# Engineering a minibinder against a DUF1801 domain-containing protein

The starting design was a helical minibinder of 66 residues, set against a DUF1801 domain-containing protein from Weeksellaceae.

Target sequence: MSTITTQQVSQLQTICSGKFRDREERLEAISEMVGFHIESIKDLSEMQAGELIYFFNTGKPIDHSAWGFFDKRNSQHKTVLSLCHTLGWVQEDKPQFVDLHRLGGFLKSDKSPVKMPLKDMSRVQVSKLIYVLQNITNSKFK

Starting binder sequence: MTKEELIKEAEKVLKEAKKYPNLAKRFRALEKQYQAVKNSKNPSYQELEQLKRLIRKSRLRLRAVQ

The predicted pose of the binder on its target:
């Protein structure tokens, strides 16, 4: 989809000026809010940047959890959740449960091979997702 | 940091967080861990480190809306 615009970059830099001690804190906070890891503000899509600017201006939290909703009877969905557990994408107050906002944020990011809610994916599409998540897991632990 | 220092820091963050009730969900983990540590006579190293980490994350969440 569309990449972040120059105007959005300028807006985020202005908003974040003075809120965070350094670049590392800013990126950590933004990554948590959008539900996926970024290494630069320029990693955000136009849609993600718009949602983030809206949050900063209104205080209404970003919630991508609906994209992470799953079918407990689907073996491929169980594999996705298992990979999420391995990656540490779990609820802070209930770590036995996957953080569906984090999974949903990943699915909306440029790093996801399929940008749609998990429950809407075909078997082939979920297989592509599993492959990507497996690669991320392997990279993190090697 | 000591147990008492971490409890005081957590209380500061939780007090400030009450100003943002629309974000209450984002502070539940800190509240839960704060109560666990506060109610424990001898909290484990892991429990104290988790509280420290949650304090840091919650401060960032507050700074995002202040």
């Amino acid at each position: 989809m569309s990449t972040i615009t120059t105007q959005q970059v300028s807006q985020l830099q202005t908003i974040c000026s003075g809120k965070f001690r350094d670049r590392e804190e800013r990126l950590e906070a933004i990554s948590e809010m959008v539900g996926f890891h970024i290494e630069s503000i320029k990693d955000l899509s136009e849609m993600q940047a718009g949602e983030l600017i809206y949050f900063f201006n209104t205080g209404k939290p970003i919630d991508h959890s609906a994209w992470g909703f799953f079918d407990k009877r689907n073996s491929q969905h169980k594999t996705v959740l298992s990979l999420c557990h391995t990656l540490g994408w779990v609820q802070e107050d209930k770590p036995q449960f996957v953080d569906l906002h984090r999974l949903g944020g990943f699915l909306k990011s440029d790093k996801s091979p399929v940008k749609m809610p998990l429950k809407d994916m075909s078997r082939v599409q979920v297989s592509k997702l599993i492959y990507v998540l497996q690669n991320i897991t392997n990279s993190k632990f090697k | 940091m000591t147990k008492e220092e971490l409890i005081k820091e957590a209380e500061k963050v939780l007090k400030e967080a009450k100003k943002y009730p629309n974000l209450a969900k984002r502070f539940r983990a800190l509240e839960k861990q704060y109560q666990a540590v506060k109610n424990s006579k001898n909290p484990s190293y892991q429990e104290l480190e988790q509280l420290k980490r949650l304090i840091r994350k919650s401060r960032l969440r507050l700074r995002a809306v202040q």

The structures were predicted and each outcome came from comparing computed interfaces; nothing was measured.

The binder's third helix made most of the contact. Its R56, K57, R61 and R63 formed salt bridges across the target's acidic E25, E28, E32 and E92, while its L60, A64 and V65 met a hydrophobic patch comprising target F20, M33 and F55. Binder N22, L23 and R26 lay along the target loop from G59 to I62, and binder A29 and K32, in the second helix, reached the target loop bearing E92 and D93. Each design below was made from the best one so far, called the incumbent.

## Design 1: R63K

Binder R63, near the end of helix 3, touched target K19 and F20, hydrogen-bonded to the K19 backbone and formed a salt bridge with E25. When R63K was modelled, it appeared to leave binding about the same, and the starting design remained the incumbent.

Lysine kept the contacts with target F20 and E25 but lost those with K19. Elsewhere, binder L60 reached target A29, and binder R56 lost its bridge to target E25. These changes may have roughly cancelled.

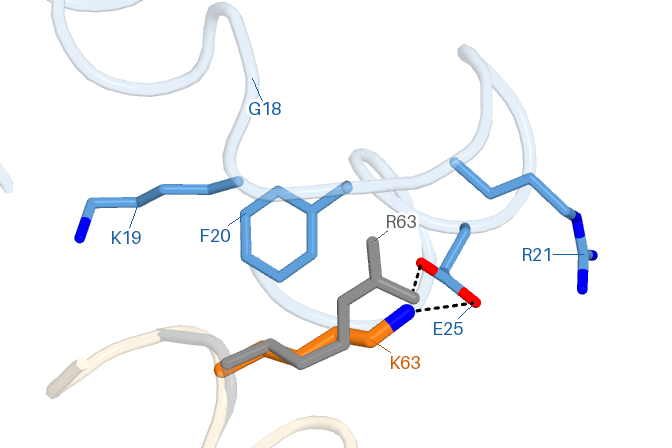
R63K beside target K19, F20 and E25, with the old side chain in gray, the new one in orange and target residues in blue. Each close-up shows one of several predicted models, with close polar atoms joined by dashes; only those that persist from model to model count as bonds in the text.

## Design 2: R26Q and R61Y

Binder R26, in helix 2, hydrogen-bonded to the backbone of target I62, while binder R61, in helix 3, paired with target E32 and E92. For predicted binding, R26Q with R61Y was highly beneficial, and this design became the incumbent.

Q26 now rested against target P61, and Y61 against target M33 and F55. An aromatic ring covering hydrophobic surface may be worth more than exposed salt bridges, which compete with water, although neither mutation was tested alone.

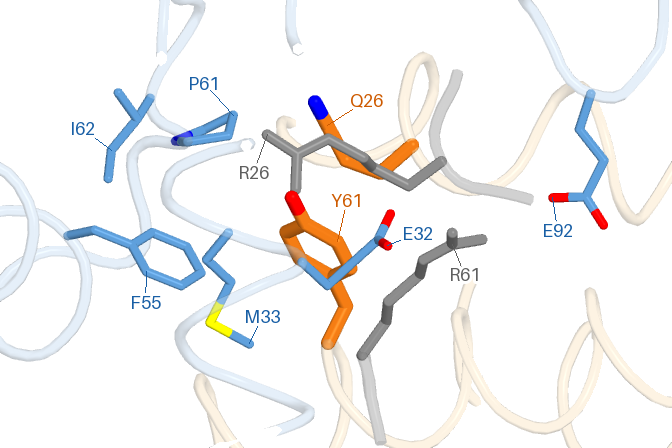
R61Y and R26Q with target E32, M33, F55, P61, I62 and E92.

## Design 3: R63K

In the new incumbent, binder R63 touched target F20 and paired with E25. Following R63K, the target was expected to be bound better, and the mutation was kept.

Lysine preserved both interactions and also lay against target E25. The same mutation had been neutral in design 1, perhaps because arginine then had contacts with target K19 to lose. A mutation's value can depend on the sequence around it.

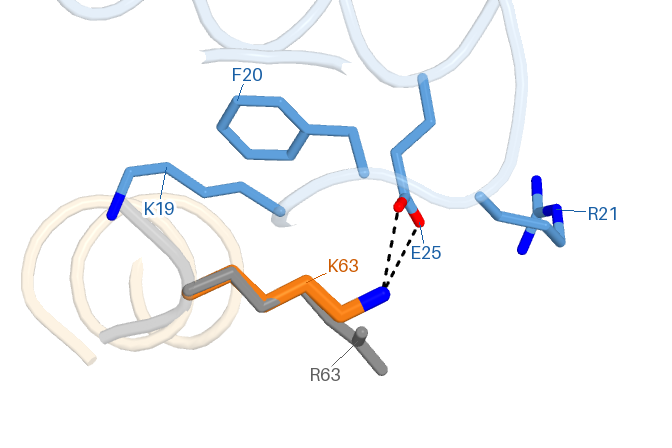
R63K with target K19, F20, R21 and E25.

## Design 4: Q50M

Binder Q50, in helix 3, hydrogen-bonded to the backbone of target E92. Relative to the incumbent, Q50M was predicted to bind about the same, and it was not adopted.

Methionine leaned on target E92 without the hydrogen bond, apparently exchanging a polar interaction for packing of similar worth.

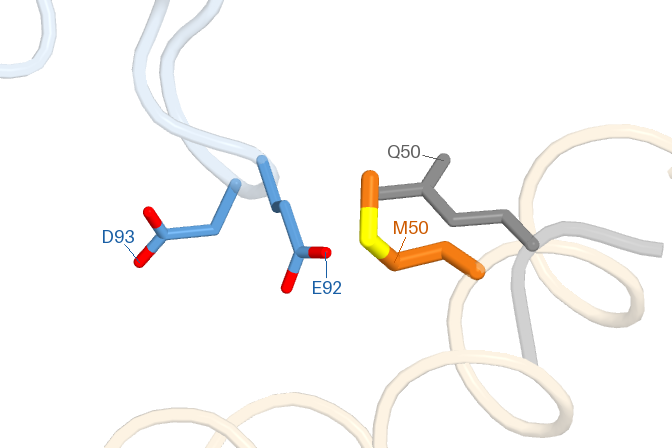
Q50M with target E92 and D93.

## Design 5: K32Y and L60K

Binder K32 sat near the like charge of target K94, and binder L60 lay against target E25, E28 and A29. Modelled together, K32Y and L60K appeared to impair binding severely, and both were discarded.

The binder could not be placed reliably, so its new contacts were unknown. Despite the nearby glutamates, lysine may have been a poor substitute for leucine's nonpolar packing, but the tyrosine could also have contributed.

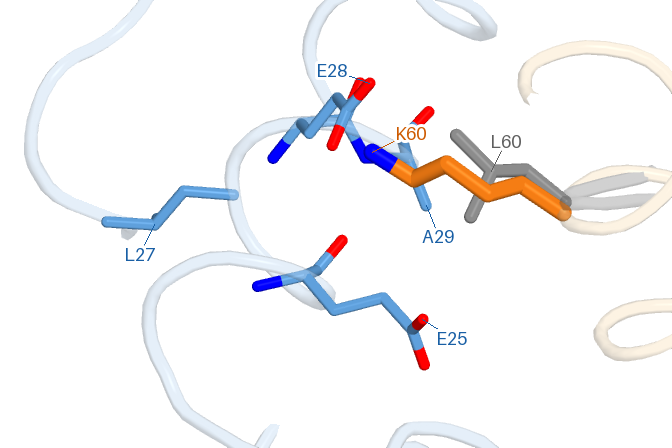
L60K, laid onto the earlier design's pose, with target E25, L27, E28 and A29.

## Design 6: K57G and A64V

Binder K57 formed salt bridges with target E32 and E92. Binder A64 nestled against target M33, F55 and F56, its backbone hydrogen-bonded to K19. For computed binding, K57G with A64V was very harmful, and the incumbent stood.

No dependable arrangement of the complex emerged. Glycine cannot form salt bridges and tends to weaken helices, while valine might crowd the alanine's site, so either could have been responsible.

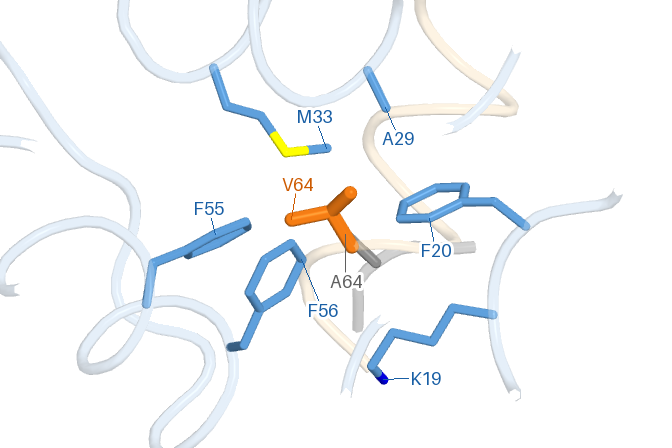
A64V, superimposed on the earlier design's pose, with target K19, F20, M33, F55 and F56.

## Design 7: L23D

Binder L23, in the loop before helix 2, rested on target P61. Following L23D, the target was predicted to be bound far more weakly, and leucine stayed.

Aspartate only grazed target G59 and P61. Binder N22 lost its hydrogen bond to target G59, and binder Q26 left P61, although binder K32 gained a hydrogen bond to the target D93 backbone. A short, charged side chain probably could not hold this region against the nonpolar proline ring.

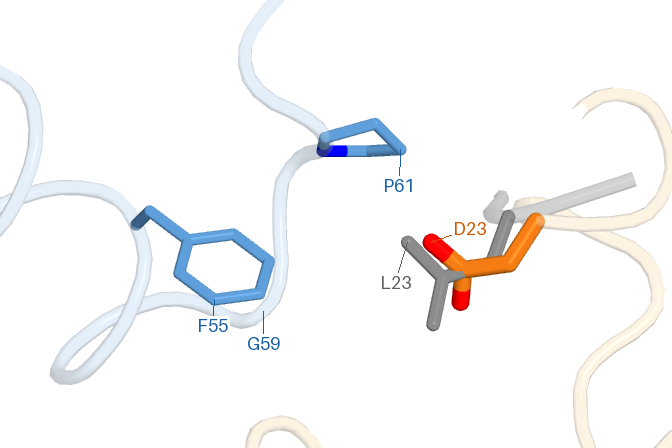
L23D with target F55, G59 and P61.

## Design 8: K63Q and A64R

Binder K63 touched target F20 and paired with E25, while binder A64 faced target M33, F55 and F56. Relative to the incumbent, K63Q with A64R was expected to bind far worse, and neither was retained.

The binder's position became uncertain. Plausibly, glutamine gave up a useful charge and arginine forced a long, charged side chain into a small hydrophobic site, but their effects could not be separated.

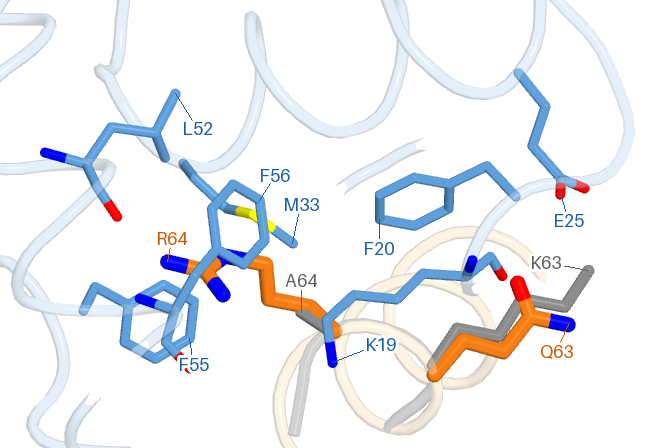
A64R and K63Q, laid onto the earlier design's pose, with target F20, E25, M33, F55 and F56.

## Design 9: L60V

Binder L60 contacted E25, E28 and A29 on a target helix. Modelled alone, L60V appeared to impair binding greatly, and it was rejected.

The prediction offered no trustworthy placement from which to read contacts. Valine is shorter than leucine and less favorable in a helix, which suggests that this position needed reach and shape as well as hydrophobicity.

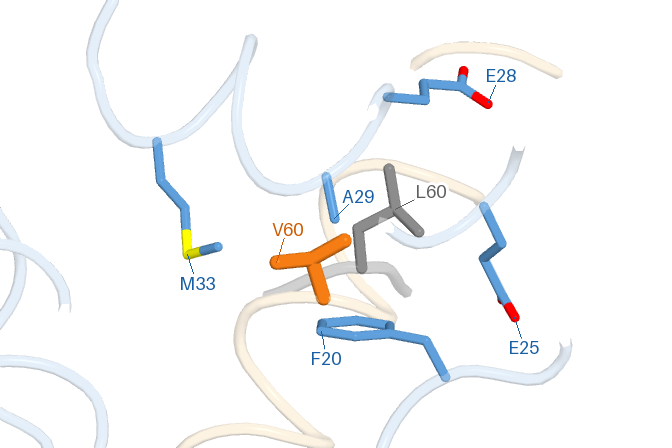
L60V with target F20, E25, E28, A29 and M33.

## Design 10: L23V

Binder L23 lay against the ring of target P61. For predicted binding, L23V was very harmful, and the incumbent was unchanged.

Valine still touched target P61, but binder Q26 no longer did, and binder A64 lost contact with target F56. The shorter side chain may have altered how the whole binder was seated.

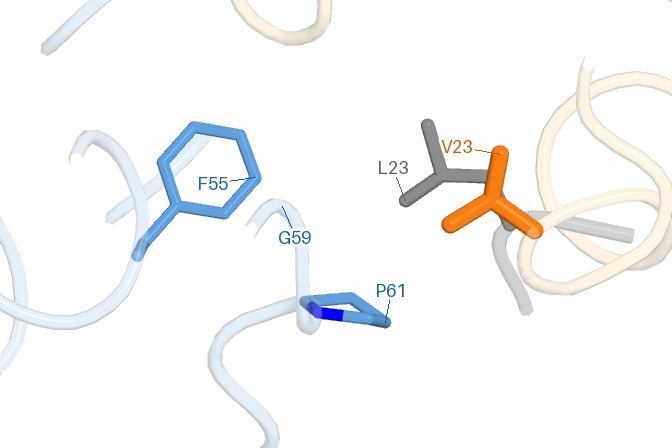
L23V with target F55, G59 and P61.

## Design 11: V65Y and Q66E

Binder V65 ended helix 3 against target F55, and the terminal Q66 only brushed target K19. Following V65Y and Q66E, the target was expected to be bound much less well, so both were dropped.

The modelled complex was too uncertain for contacts to explain the result. Tyrosine may have been too bulky beside target F55, though the added negative charge could also have mattered.

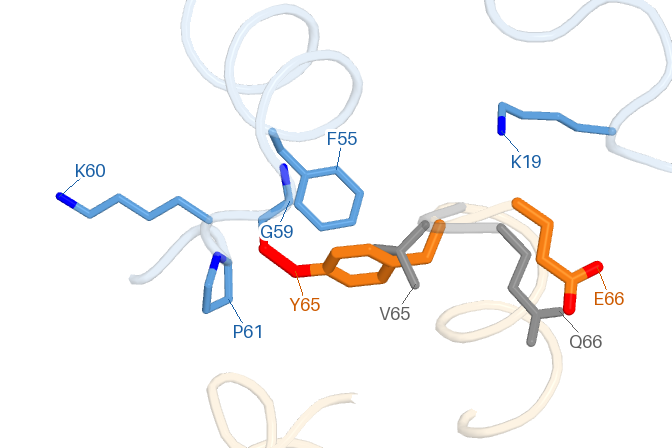
V65Y and Q66E with target K19, F55, G59, K60 and P61.

## Design 12: Q33M and Q50R

Binder Q33, in helix 2, had no consistent contact with the target, and binder Q50 hydrogen-bonded to the target E92 backbone. Relative to the incumbent, Q33M with Q50R was predicted to bind better, and this design took its place.

Binder M33 now touched target D93, and binder R50 lay along target E92 and P95. Binder R53 also settled against target E92, and binder L54 against E92 and D93. Broader coverage of this acidic loop probably helped, with the credit belonging to the pair.

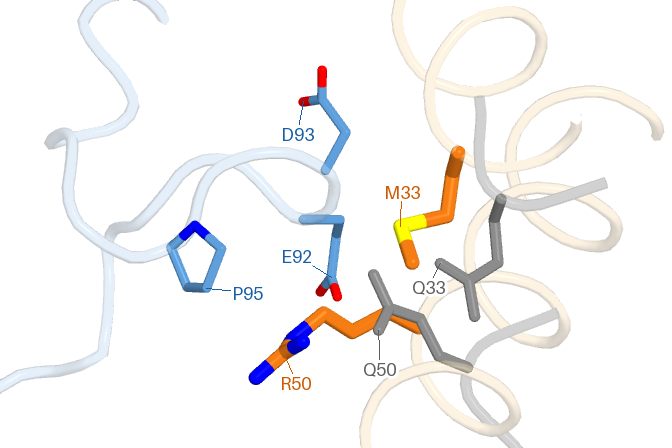
Q50R and Q33M with target E92, D93 and P95.

## Design 13: Q26M and L60N

Binder Q26 touched target P61, and binder L60 contacted target F20, E25, E28 and A29. When Q26M and L60N were modelled, they appeared to impair binding, and neither was carried forward.

M26 stayed on target P61. N60 kept target A29 and hydrogen-bonded to E32 but lost leucine's other contacts, and binder K57 lost its bridge to E32. The new hydrogen bond probably did not repay the lost packing, although a cost from methionine could not be excluded.

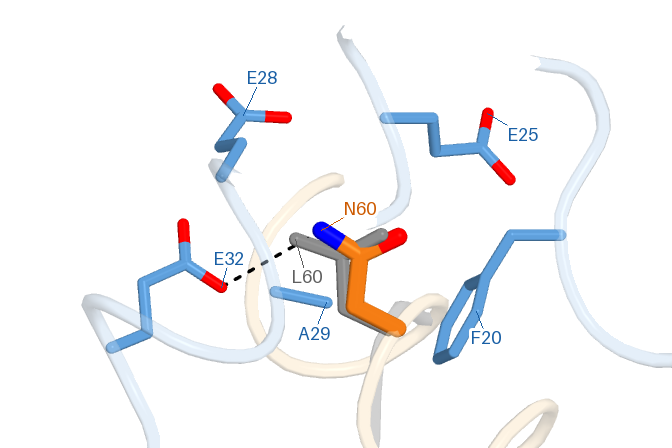
L60N with target F20, E25, E28, A29 and E32.

## Design 14: K57R

Binder K57 lay against target E32 and formed salt bridges with both E32 and E92. For computed binding, K57R was essentially inconsequential, and lysine remained.

Arginine still touched target E32 but made neither bridge, and binder L54 parted from target D93. Those particular interactions therefore seemed dispensable, at least while the position stayed long and positive.

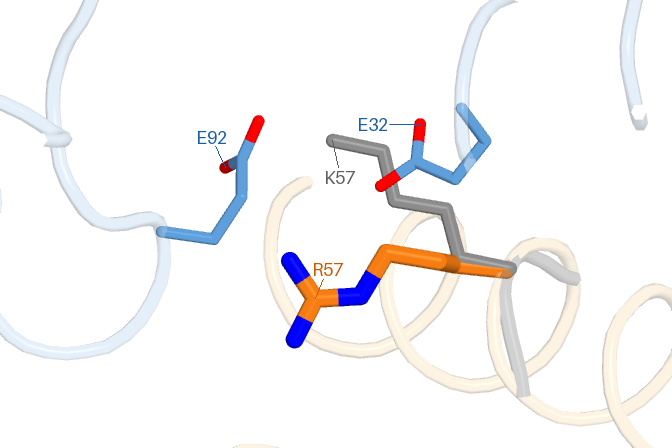
K57R with target E32 and E92.

## Design 15: A64V

Binder A64 fitted against target M33, F55 and F56, with a backbone hydrogen bond to K19. Following A64V alone, the target was predicted to be bound far worse, and alanine was kept.

Valine preserved these contacts and added target F20, while binder L54 lost target D93. The contacts did not explain so large a drop. Crowding, or valine's poorer fit to a helix, was a possible cause.

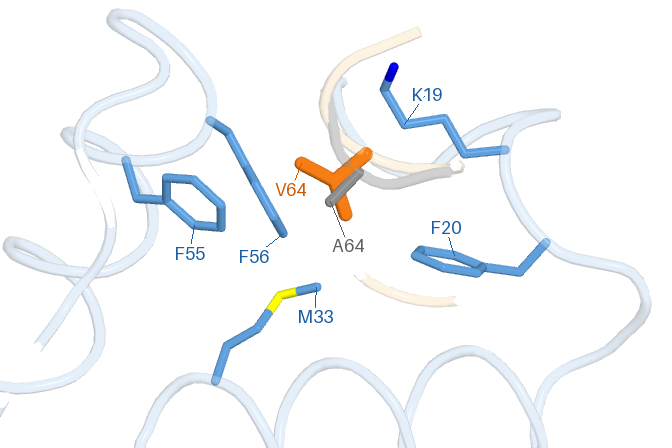
A64V with target K19, F20, M33, F55 and F56.

## Design 16: N22H and V65L

Binder N22 hydrogen-bonded to the backbone of target G59, and binder V65 touched target F55. Relative to the incumbent, N22H with V65L was expected to bind much worse, and the pair was set aside.

Histidine made no lasting contact, whereas leucine still met target F55. Among other shifts, binder Y61 lost target M33, and the binder Q66 backbone gained a hydrogen bond to target K19. Losing the loop's hydrogen bond, enlarging the helix tip, or both may have unsettled the fit.

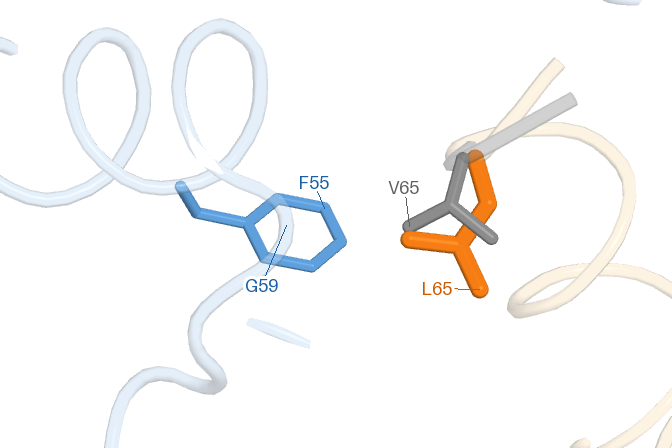
V65L with target F55 and G59.

## Design 17: L23A and A29K

Binder L23 rested on target P61, and binder A29 on target D93. In the model, L23A with A29K appeared to weaken binding sharply, and the incumbent held.

A23 lost target P61 and scarcely reached G59. K29 touched target D93 without forming a salt bridge. Given designs 7 and 10, the missing leucine was the likelier cause, though it was not isolated here.

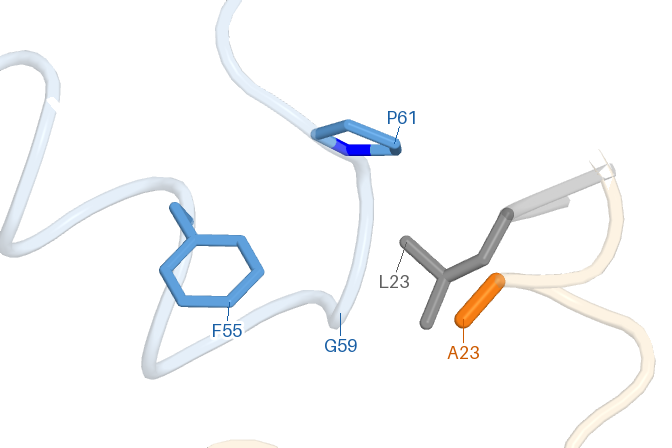
L23A with target F55, G59 and P61.

## Design 18: Q26R and M33I

Binder Q26 contacted target P61, and binder M33 contacted target D93. For predicted binding, Q26R with M33I was harmful, and neither was adopted.

Both new side chains kept those partners, and arginine regained its hydrogen bond to the target I62 backbone. However, binder R50, R53 and L54 lost packing against target P95, E92 and D93, respectively. A looser fit along that loop may have outweighed the gains.

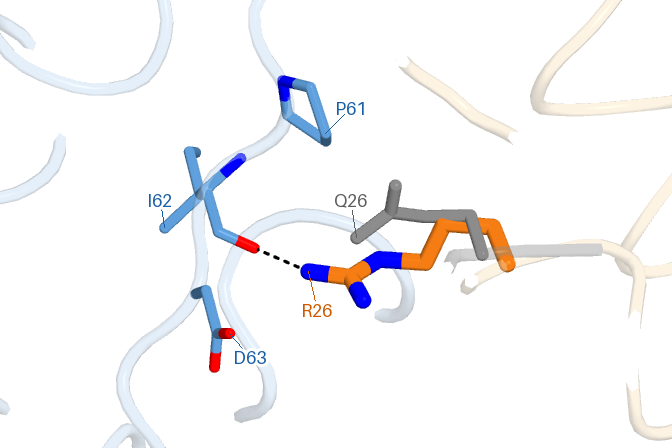
Q26R with target P61, I62 and D63.

## The final design

Design 12 was the best overall, carrying R26Q, Q33M, Q50R, R61Y and R63K. Its interface was modelled with confidence, and it was predicted to bind far better than the starting design.

Final binder sequence: MTKEELIKEAEKVLKEAKKYPNLAKQFRALEKMYQAVKNSKNPSYQELERLKRLIRKSRLYLKAVQ

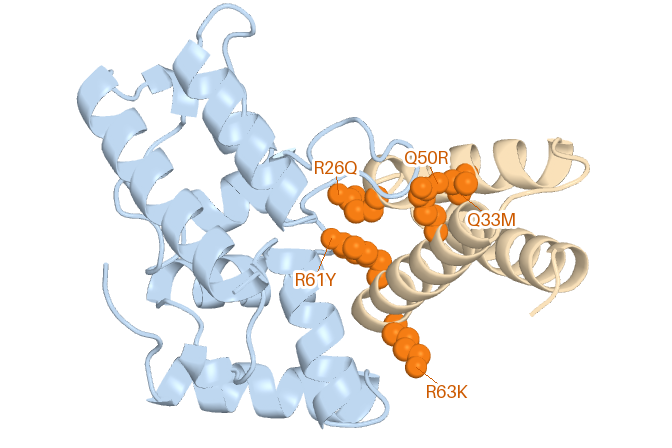
The whole final complex, with the target in pale blue, the binder in pale orange and the side chains that differ from the start as orange spheres.

## What the target wanted from a binder

The predictions favored closely fitted nonpolar side chains on helix 3, facing the patch around target F20, M33, F55 and F56. That meant leucine at binder position 60, a small alanine at 64 and, on the evidence of paired mutations, tyrosine at 61 and valine at 65. They also favored a second anchor, with binder L23 on target P61, supported by binder Q26 and by the hydrogen bond from binder N22 to target G59.

Around these anchors, the preferred designs met the target's acidic residues with long, mostly positive side chains: lysine at 63 for E25, lysine or arginine at 57 for E32, and arginine at 50 together with methionine at 33 for the loop from E92 to P95.

The predictions argued against shorter or polar replacements at binder positions 23 and 60 and against added bulk at 64, and possibly at 65. At 23, 60 and 64, even a seemingly conservative change to valine carried a large predicted cost.